Changing a nanobody against a bacterial aldolase

Let us begin with the surface our binder covers. It lies on 2-dehydro-3-deoxy-6-phosphogalactonate aldolase from Pseudomonadota, where several strands present mostly nonpolar side chains. Nearby loops and parts of helices add charged groups, a tyrosine and stretches of backbone available for hydrogen bonding.

The target sequence: MTPDEALAHVGAVIDAGFDAVEIPLNSPQWEKSIPAIVDAYGDKALIGAGTVLKPEQVDTLARMGCQLIVTPNIHSEVIRRAVGYGMTVCPGCATATEAFTAIDAGAQALKIFPSSAFGPQYIKALKAVLPQDIPVFAVGGVTPENLAQWIDAGCAGAGLGSDLYRAGQ

Our starting binder, a nanobody of 119 residues: EVQLVESGGGVVQPGGSLRLSCAASGFTFSVRAMSWVRQAPGKGPEWVSRISPFFDGTYYADSVKGRFTISRDNSKNTLYLQMNSLRPEDTALYYCARWNPFREPDLSSSQGTLVTVSS

Structure prediction before any mutation:
Amino acid sequence: MTPDEALAHVGAVIDAGFDAVEIPLNSPQWEKSIPAIVDAYGDKALIGAGTVLKPEQVDTLARMGCQLIVTPNIHSEVIRRAVGYGMTVCPGCATATEAFTAIDAGAQALKIFPSSAFGPQYIKALKAVLPQDIPVFAVGGVTPENLAQWIDAGCAGAGLGSDLYRAGQ
Amino acid sequence: EVQLVESGGGVVQPGGSLRLSCAASGFTFSVRAMSWVRQAPGKGPEWVSRISPFFDGTYYADSVKGRFTISRDNSKNTLYLQMNSLRPEDTALYYCARWNPFREPDLSSSQGTLVTVSS
Repeated sequence: MTPDEALAHVGAVIDAGFDAVEIPLNSPQWEKSIPAIVDAYGDKALIGAGTVLKPEQVDTLARMGCQLIVTPNIHSEVIRRAVGYGMTVCPGCATATEAFTAIDAGAQALKIFPSSAFGPQYIKALKAVLPQDIPVFAVGGVTPENLAQWIDAGCAGAGLGSDLYRAGQ
Repeated sequence: EVQLVESGGGVVQPGGSLRLSCAASGFTFSVRAMSWVRQAPGKGPEWVSRISPFFDGTYYADSVKGRFTISRDNSKNTLYLQMNSLRPEDTALYYCARWNPFREPDLSSSQGTLVTVSS
């Protein structure tokens, strides 16, 4: 996605009623796209970066005004750095050990990725041992057609492509 | 045309409680990280607390942990600070602000709300 395509995409996503969107760092020209999107839409939506794998990327994103960090994995220094900048962090995990590692690093929300590999009943079981105040998001294989199963399993929301959905919004 | 209007300050004895409010307009409140900042007489601004958008994660300065609670009500575009167990050193002008990494809070657009803790 070029920077112009990314701007148009984010505009369409906001028009569709989503209030959080992420730009993956494995996408072309994210260094141009993210500042442009923050300038255009940062007061209308929560602008984030996905696939954030390295702590120094967090530093760069903070200078760009990015306020959401989404990761596919648990890297404690990525989480600590993002929390230290006051960013919103949604790190990806699959297991209880990864979830508690993220919480210990300062995460106050989690995504279960890839959720379709585990199913809604796995998320329900995992939530039984997690702190009750930590929202869990289902990401990977979630569609508008199956979203209700994930919410029924206790997810606070879901990732739908590059978009984040919060239940009750 | 962003507006942030603080209220709820007053004079209270040590150990007392106050609840501050901040009415927000001119931006999409629910998607912005928000903060409370205070400025004691003759001192520079001191960050007090922050609340993340979307997940509502909360963060506090060490000097207020366990005594202050930040919260928000997105349906009313309002930020709150519940202050318990107040001490004389909490005396300050309290401002709400939109939070940004690496950027100083903009306190010039509002008057703040004064909290005075004295016996």

Every structure and binding outcome here is a computed prediction, and none comes from an experiment. Residues are numbered sequentially along each chain, without an antibody numbering scheme.

In the starting model, the binder's Pro53, Phe54 and Phe55 rest on the strands. Its Thr28, Val31, Arg32 and Arg98 meet the target loop around Asp43 and Lys44, while its Trp99, Pro101 and Phe102 cover the area around the target's Ala62 and Tyr85. We compare each candidate with the reference, meaning the best design up to that point.

1. Gly57Arg is predicted to weaken binding greatly. The binder's glycine only grazes the target's Gln108, and with arginine there the nanobody cannot be placed reliably. A long, charged side chain may lack room, or the loop may need the backbone angles that glycine allows. The starting design remains our reference.

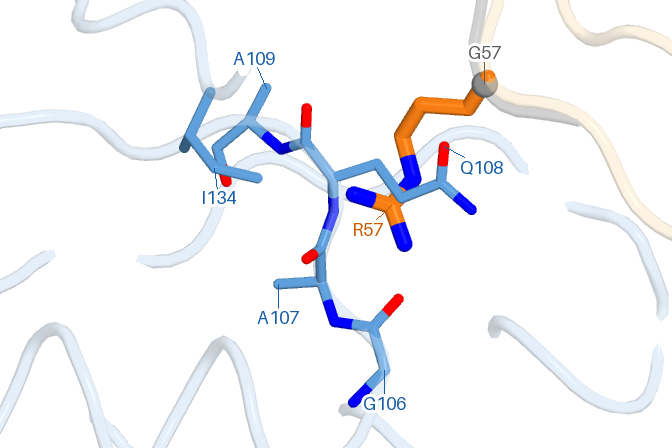
Gly57Arg is laid onto the earlier pose, with the old residue in gray, the new one in orange and target residues including Ala107, Gln108 and Ala109 in blue. The close-ups each come from a single predicted structure, whose polar contacts are dashed; only those that persist from model to model count as bonds in the text.

2. Thr28Ile/Arg50Leu/Ser52Gly is superior by the score and becomes the reference. Ile28 still lies against the target's Lys44 but gives up threonine's hydrogen bonds to Asp43. Leu50 stays on the target's Gly86 without arginine's bond to the Val83 backbone, and position 52 remains in faint contact with the target's Thr88. Elsewhere, the binder's Tyr59 gains contact with the target's Gly86 and a hydrogen bond to its Met87 backbone, while the binder's Arg98 loses its salt bridge to Asp43. Perhaps smaller residues at 50 and 52 let Tyr59 settle closer, but we cannot credit any single change.

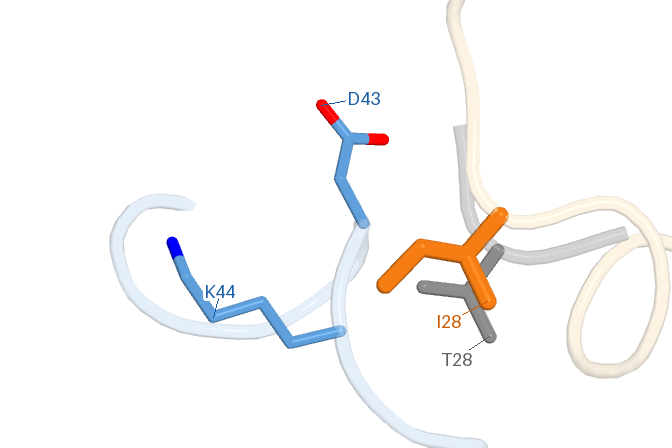
Thr28Ile appears beside the target's Asp43 and Lys44.

3. Trp99Leu is computed to be unfavorable, so we keep the tryptophan. Its ring NH can donate a hydrogen bond, and in the reference it reaches the backbone of the target's Tyr85. Leucine has no such donor and merely brushes the target's Gln67. The binder's Leu50 also slips off Gly86, and although Arg98 regains its salt bridge, that apparently does not make up for the losses.

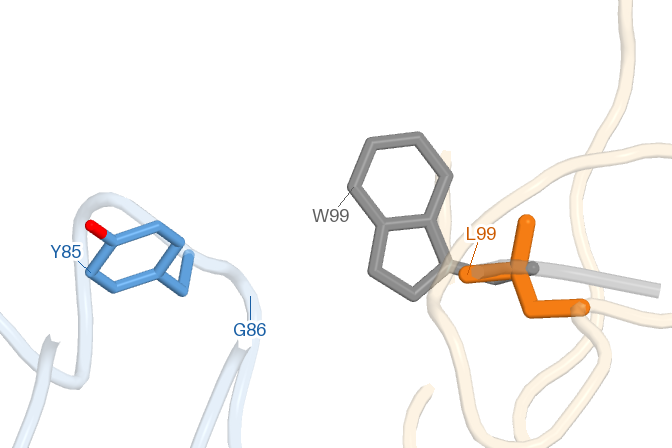
Trp99Leu is shown with the target's Tyr85 and Gly86.

4. With Ile28Thr/Leu50Arg/Phe54Arg, binding is predicted to diminish sharply, and no dependable pose emerges. Two of these changes restore starting residues, so suspicion falls on position 54, though it is not tested alone. The binder's Phe54 sits among the target's Ala20, Leu46, Phe137 and Leu164, with Arg166 alongside. An arginine would bring a charge into this oily site, close to another positive charge. We carry none of the three forward.

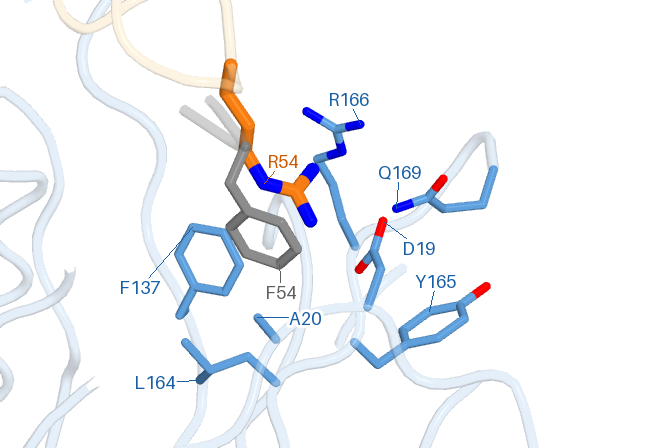
Phe54Arg is overlaid on the earlier pose among the target's Ala20, Phe137, Leu164 and Arg166.

5. Next comes Gly52Ala/Phe54Tyr/Phe55Tyr, which is far inferior by the score and is set aside. In the reference, Gly52 lies just within reach of the target's Thr88, Phe54 occupies the nonpolar site, and Phe55 covers the target's Thr88, Cys90, Ala109 and Phe137. Adding a methyl group and two hydroxyls leaves no trustworthy model of the complex. Crowding or a buried hydroxyl without a partner could be responsible, but we cannot tell at which position.

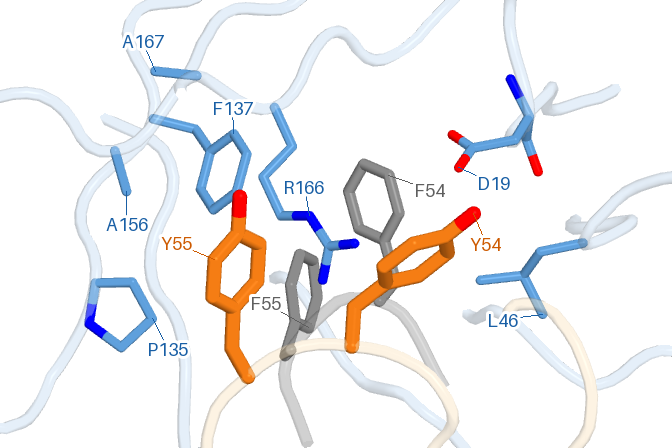
Phe54Tyr and Phe55Tyr are placed on the earlier pose near the target's Leu46, Pro135, Phe137 and Arg166.

6. Phe102Val is predicted to strengthen binding, and it enters the reference. Valine touches the same target residues as phenylalanine, namely Ala62, Arg63 and Tyr85, and the binder's neighboring Pro101 gains contact with the target's Gln67. Here the change stands alone and earns the credit. A likely reading is that a compact nonpolar side chain is enough for this helical surface and lets the binder loop fit more closely.

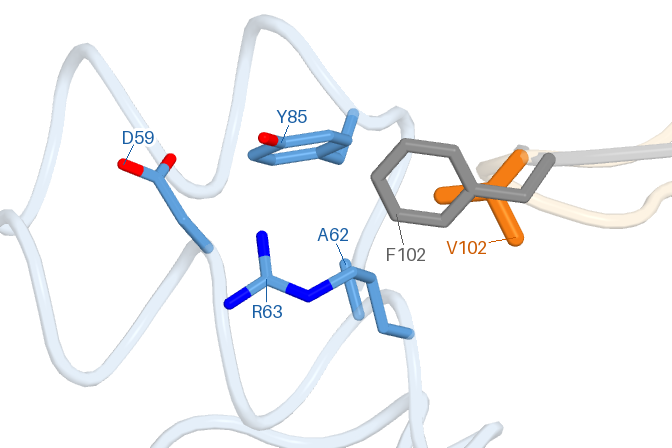
Phe102Val faces the target's Asp59, Ala62, Arg63 and Tyr85.

7. The pair Val31Ser/Val102Phe is computed to be strongly unfavorable, and both valines stay. The binder's Val31 normally rests on the target's Lys44 and Ala45, and a smaller, polar serine would probably cover them less well. Phe102 undoes the previous gain. This candidate has no convincing pose, whereas earlier designs with Phe102 do, which suggests that the serine adds to the harm.

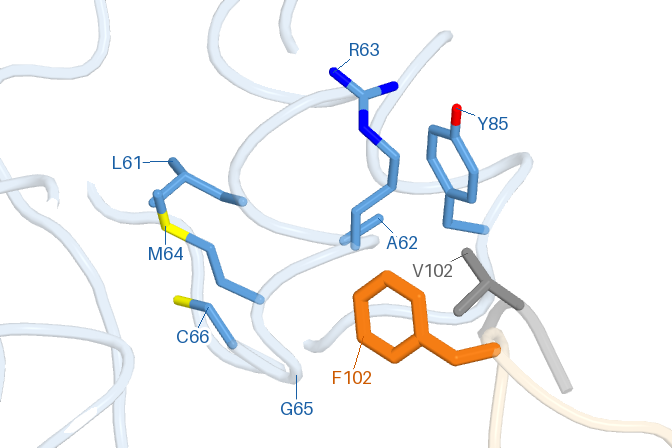
Val102Phe is superimposed on the earlier pose by the target's Ala62, Arg63 and Tyr85.

8. Ile28Tyr/Pro53Ile is predicted to weaken binding severely, leaving the reference as it is. There, Ile28 contacts the target's Lys44 and Pro53 contacts its Leu46, but the new side chains cannot be located with confidence. Proline restrains the backbone and may help aim the two aromatic residues that follow it. The bulk of tyrosine at 28 could also be at fault.

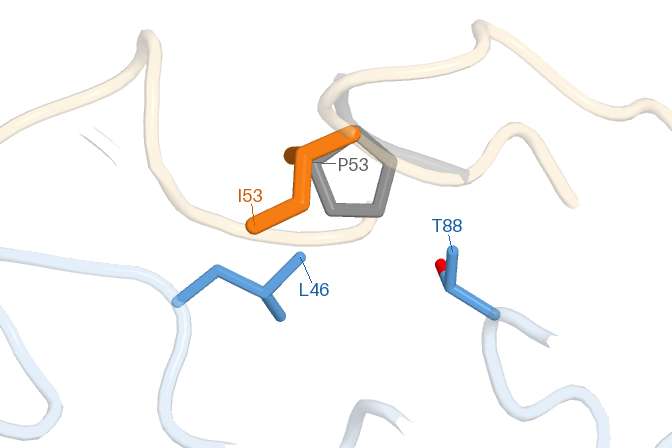
Pro53Ile is drawn with the target's Leu46 and Thr88.

9. Phe55Tyr/Asn100His is predicted to boost binding, and we carry both changes forward. Tyr55 keeps the ring's contacts with the target's Thr88, Ala109 and Phe137, adds Val89, Gln108 and Pro135, and forms a hydrogen bond to the Val89 backbone. Tyrosine suits a place where the ring can lie on nonpolar surface while the hydroxyl finds a partner. His100 lightly touches the target's Ala62, Gly65 and Gln67, where asparagine has no lasting contact, and the backbone of the binder's Trp99 gains a hydrogen bond to Gln67. Either change may contribute. We also learn that Tyr55 can be accommodated, which points toward position 52 or 54 as the trouble in candidate 5.

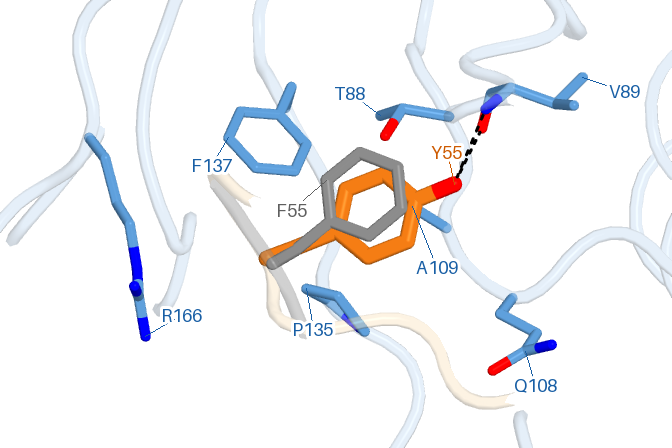
Phe55Tyr is seen among the target's Thr88, Val89, Gln108, Ala109, Pro135 and Phe137.

10. By the score, Tyr55Ile/Pro101Ile is far inferior to the reference, and we drop it. No reliable pose is available, so we reason from what is removed. Isoleucine at 55 offers neither a flat ring nor a hydroxyl for the target's Val89 backbone. At 101, it replaces a proline that fits against the target's Ala62, Gln67 and Tyr85 and may hold its own loop in shape.

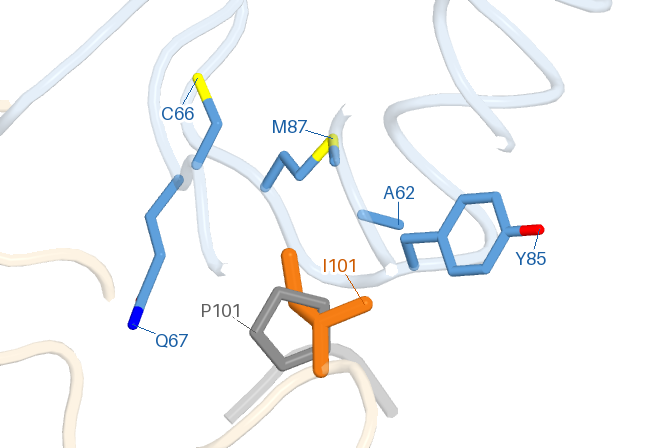
Pro101Ile is set onto the earlier pose next to the target's Ala62, Gln67 and Tyr85.

11. Phe54Glu/Trp99Phe/Pro101Gln is computed to be highly unfavorable and is not kept. Glutamate would put a charge where Phe54 meets the target's Leu46, Phe137 and Leu164. Phenylalanine at 99 remains aromatic but lacks the donor for the target's Tyr85 backbone, and glutamine at 101 exchanges a rigid ring for a flexible polar chain. With the binder's placement uncertain, these remain three plausible costs that we cannot separate.

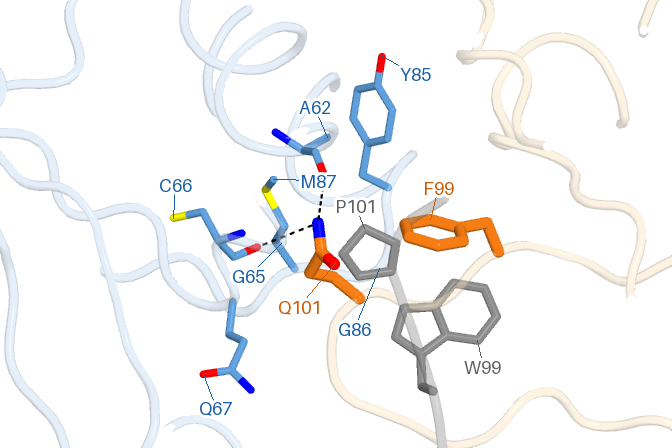
Pro101Gln and Trp99Phe appear with the target's Ala62, Gln67, Tyr85 and Gly86.

12. Val31Glu/Gly57Gln/Trp99Phe is predicted to diminish binding greatly, so the reference holds. This time the nanobody adopts a different pose. Position 31 leaves the target's Asp19, Lys44 and Ala45 for Pro131, where the glutamate sits near the like charge of Asp133. The backbone of the binder's Gln57 bonds to the target's Asp104, and Phe99 has no stable contact. Repulsion from Asp19 might help dislodge the original pose, although both other positions have already proved sensitive to change.

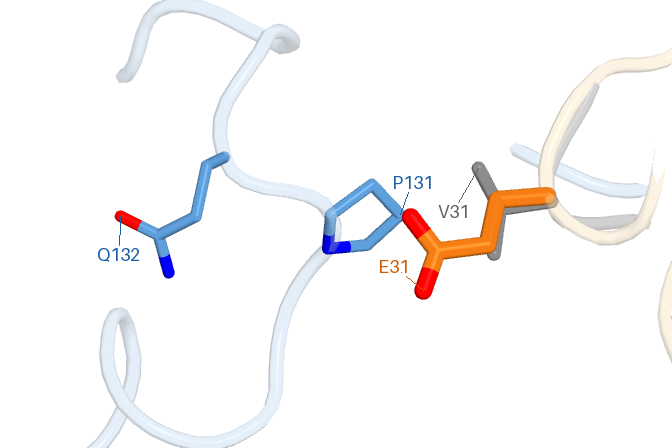
Val31Glu is shown by the target's Pro131 and Gln132, with the old binder laid onto the new pose.

13. Leu50Arg/Tyr55Phe, which restores two starting residues, is much inferior by the score. Arg50 still touches the target's Gly86, but Phe55 loses contact with the target's Val89 and Gln108, along with the hydrogen bond to Val89. The binder's Tyr59 leaves Gly86, and its Thr58 loses a bond to Gln108. New hydrogen bonds from the binder's Ile28 and Tyr59 evidently do not compensate. We keep Leu50 and Tyr55, which this result supports as a pair without telling us the share of each.

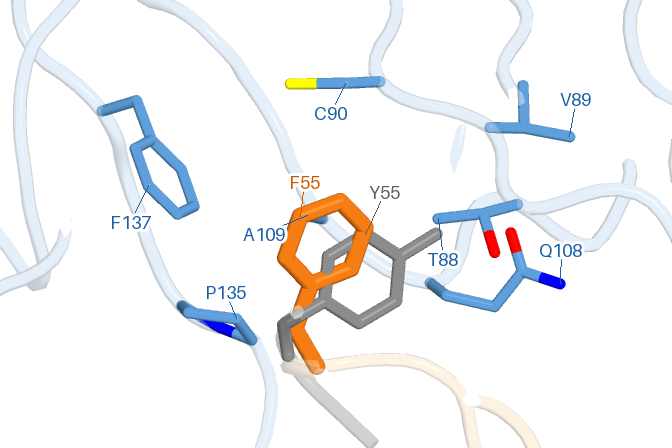
Tyr55Phe is pictured with the target's Thr88, Val89, Gln108 and Phe137.

14. For Tyr55Ile/Asp56Ser/Pro101Gln, binding is predicted to weaken markedly, and we discard a candidate that has no credible pose. The binder's Asp56 makes no persistent target contact, though it could influence the loop's shape. As in candidate 10, we remove both the tyrosine that bonds to the target's Val89 and the proline beside its Ala62, so the two results may share a cause.

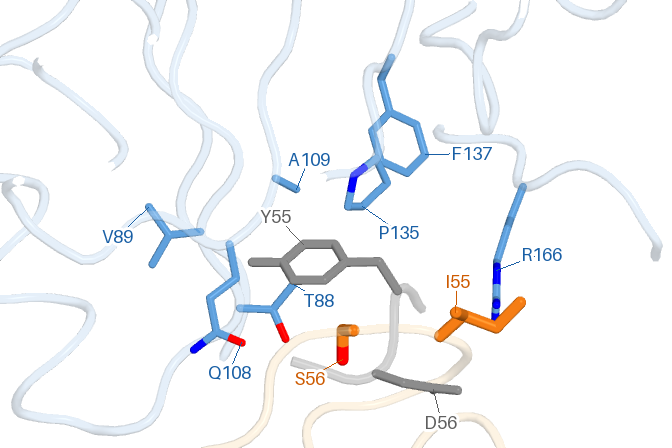
Tyr55Ile and Asp56Ser are overlaid on the earlier pose near the target's Thr88, Val89, Phe137 and Arg166.

15. Val31Trp/Leu50Tyr is computed to be very unfavorable, and the reference is unchanged. Val31 fits against the target's Asp19, Lys44 and Ala45, while Leu50 lies on its Gly86. Large aromatic rings at these places could hold the two surfaces apart, but the candidate's pose is too uncertain to show whether either one clashes.

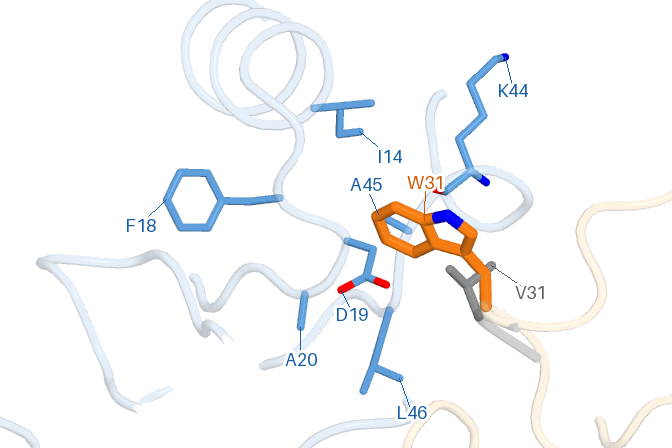
Val31Trp is placed on the earlier pose beside the target's Asp19, Lys44, Ala45 and Leu46.

The best design overall is candidate 9, which carries Thr28Ile/Arg50Leu/Ser52Gly/Phe55Tyr/Asn100His/Phe102Val. It is far superior to the start by the score, and its interface is predicted with confidence.

Its sequence: EVQLVESGGGVVQPGGSLRLSCAASGFIFSVRAMSWVRQAPGKGPEWVSLIGPFYDGTYYADSVKGRFTISRDNSKNTLYLQMNSLRPEDTALYYCARWHPVREPDLSSSQGTLVTVSS

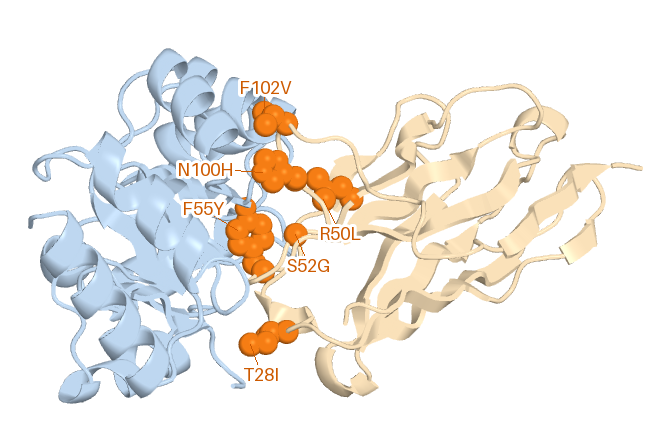
The whole final complex shows the target in pale blue and the binder in pale orange, with side chains that differ from the start as orange spheres.

So what does this target want from a binder? The predictions favor two aromatic residues on its strands: Phe54 against the target's Ala20, Leu46, Phe137 and Leu164, and Tyr55 reaching the backbone of its Val89. Toward the helices, they favor the binder's Trp99, with its hydrogen bond to the target's Tyr85 backbone, followed by His100, a rigid Pro101 and a compact Val102.

Around these, the favored binder places modest nonpolar side chains at 28, 31, 50 and 53. Its Arg32 forms a salt bridge with the target's Asp43, and its Thr58 and Tyr59 make hydrogen bonds to the target's Gln108 and Met87, though these three binder positions are never varied.

Single changes argue against arginine at 57, leucine at 99 and a return to phenylalanine at 102. Less directly, because the changes come in groups, the predictions discourage a charge at 54, loss of the ring at 55, replacement of the prolines at 53 and 101, a polar or bulky residue at 31, and arginine or tyrosine at 50.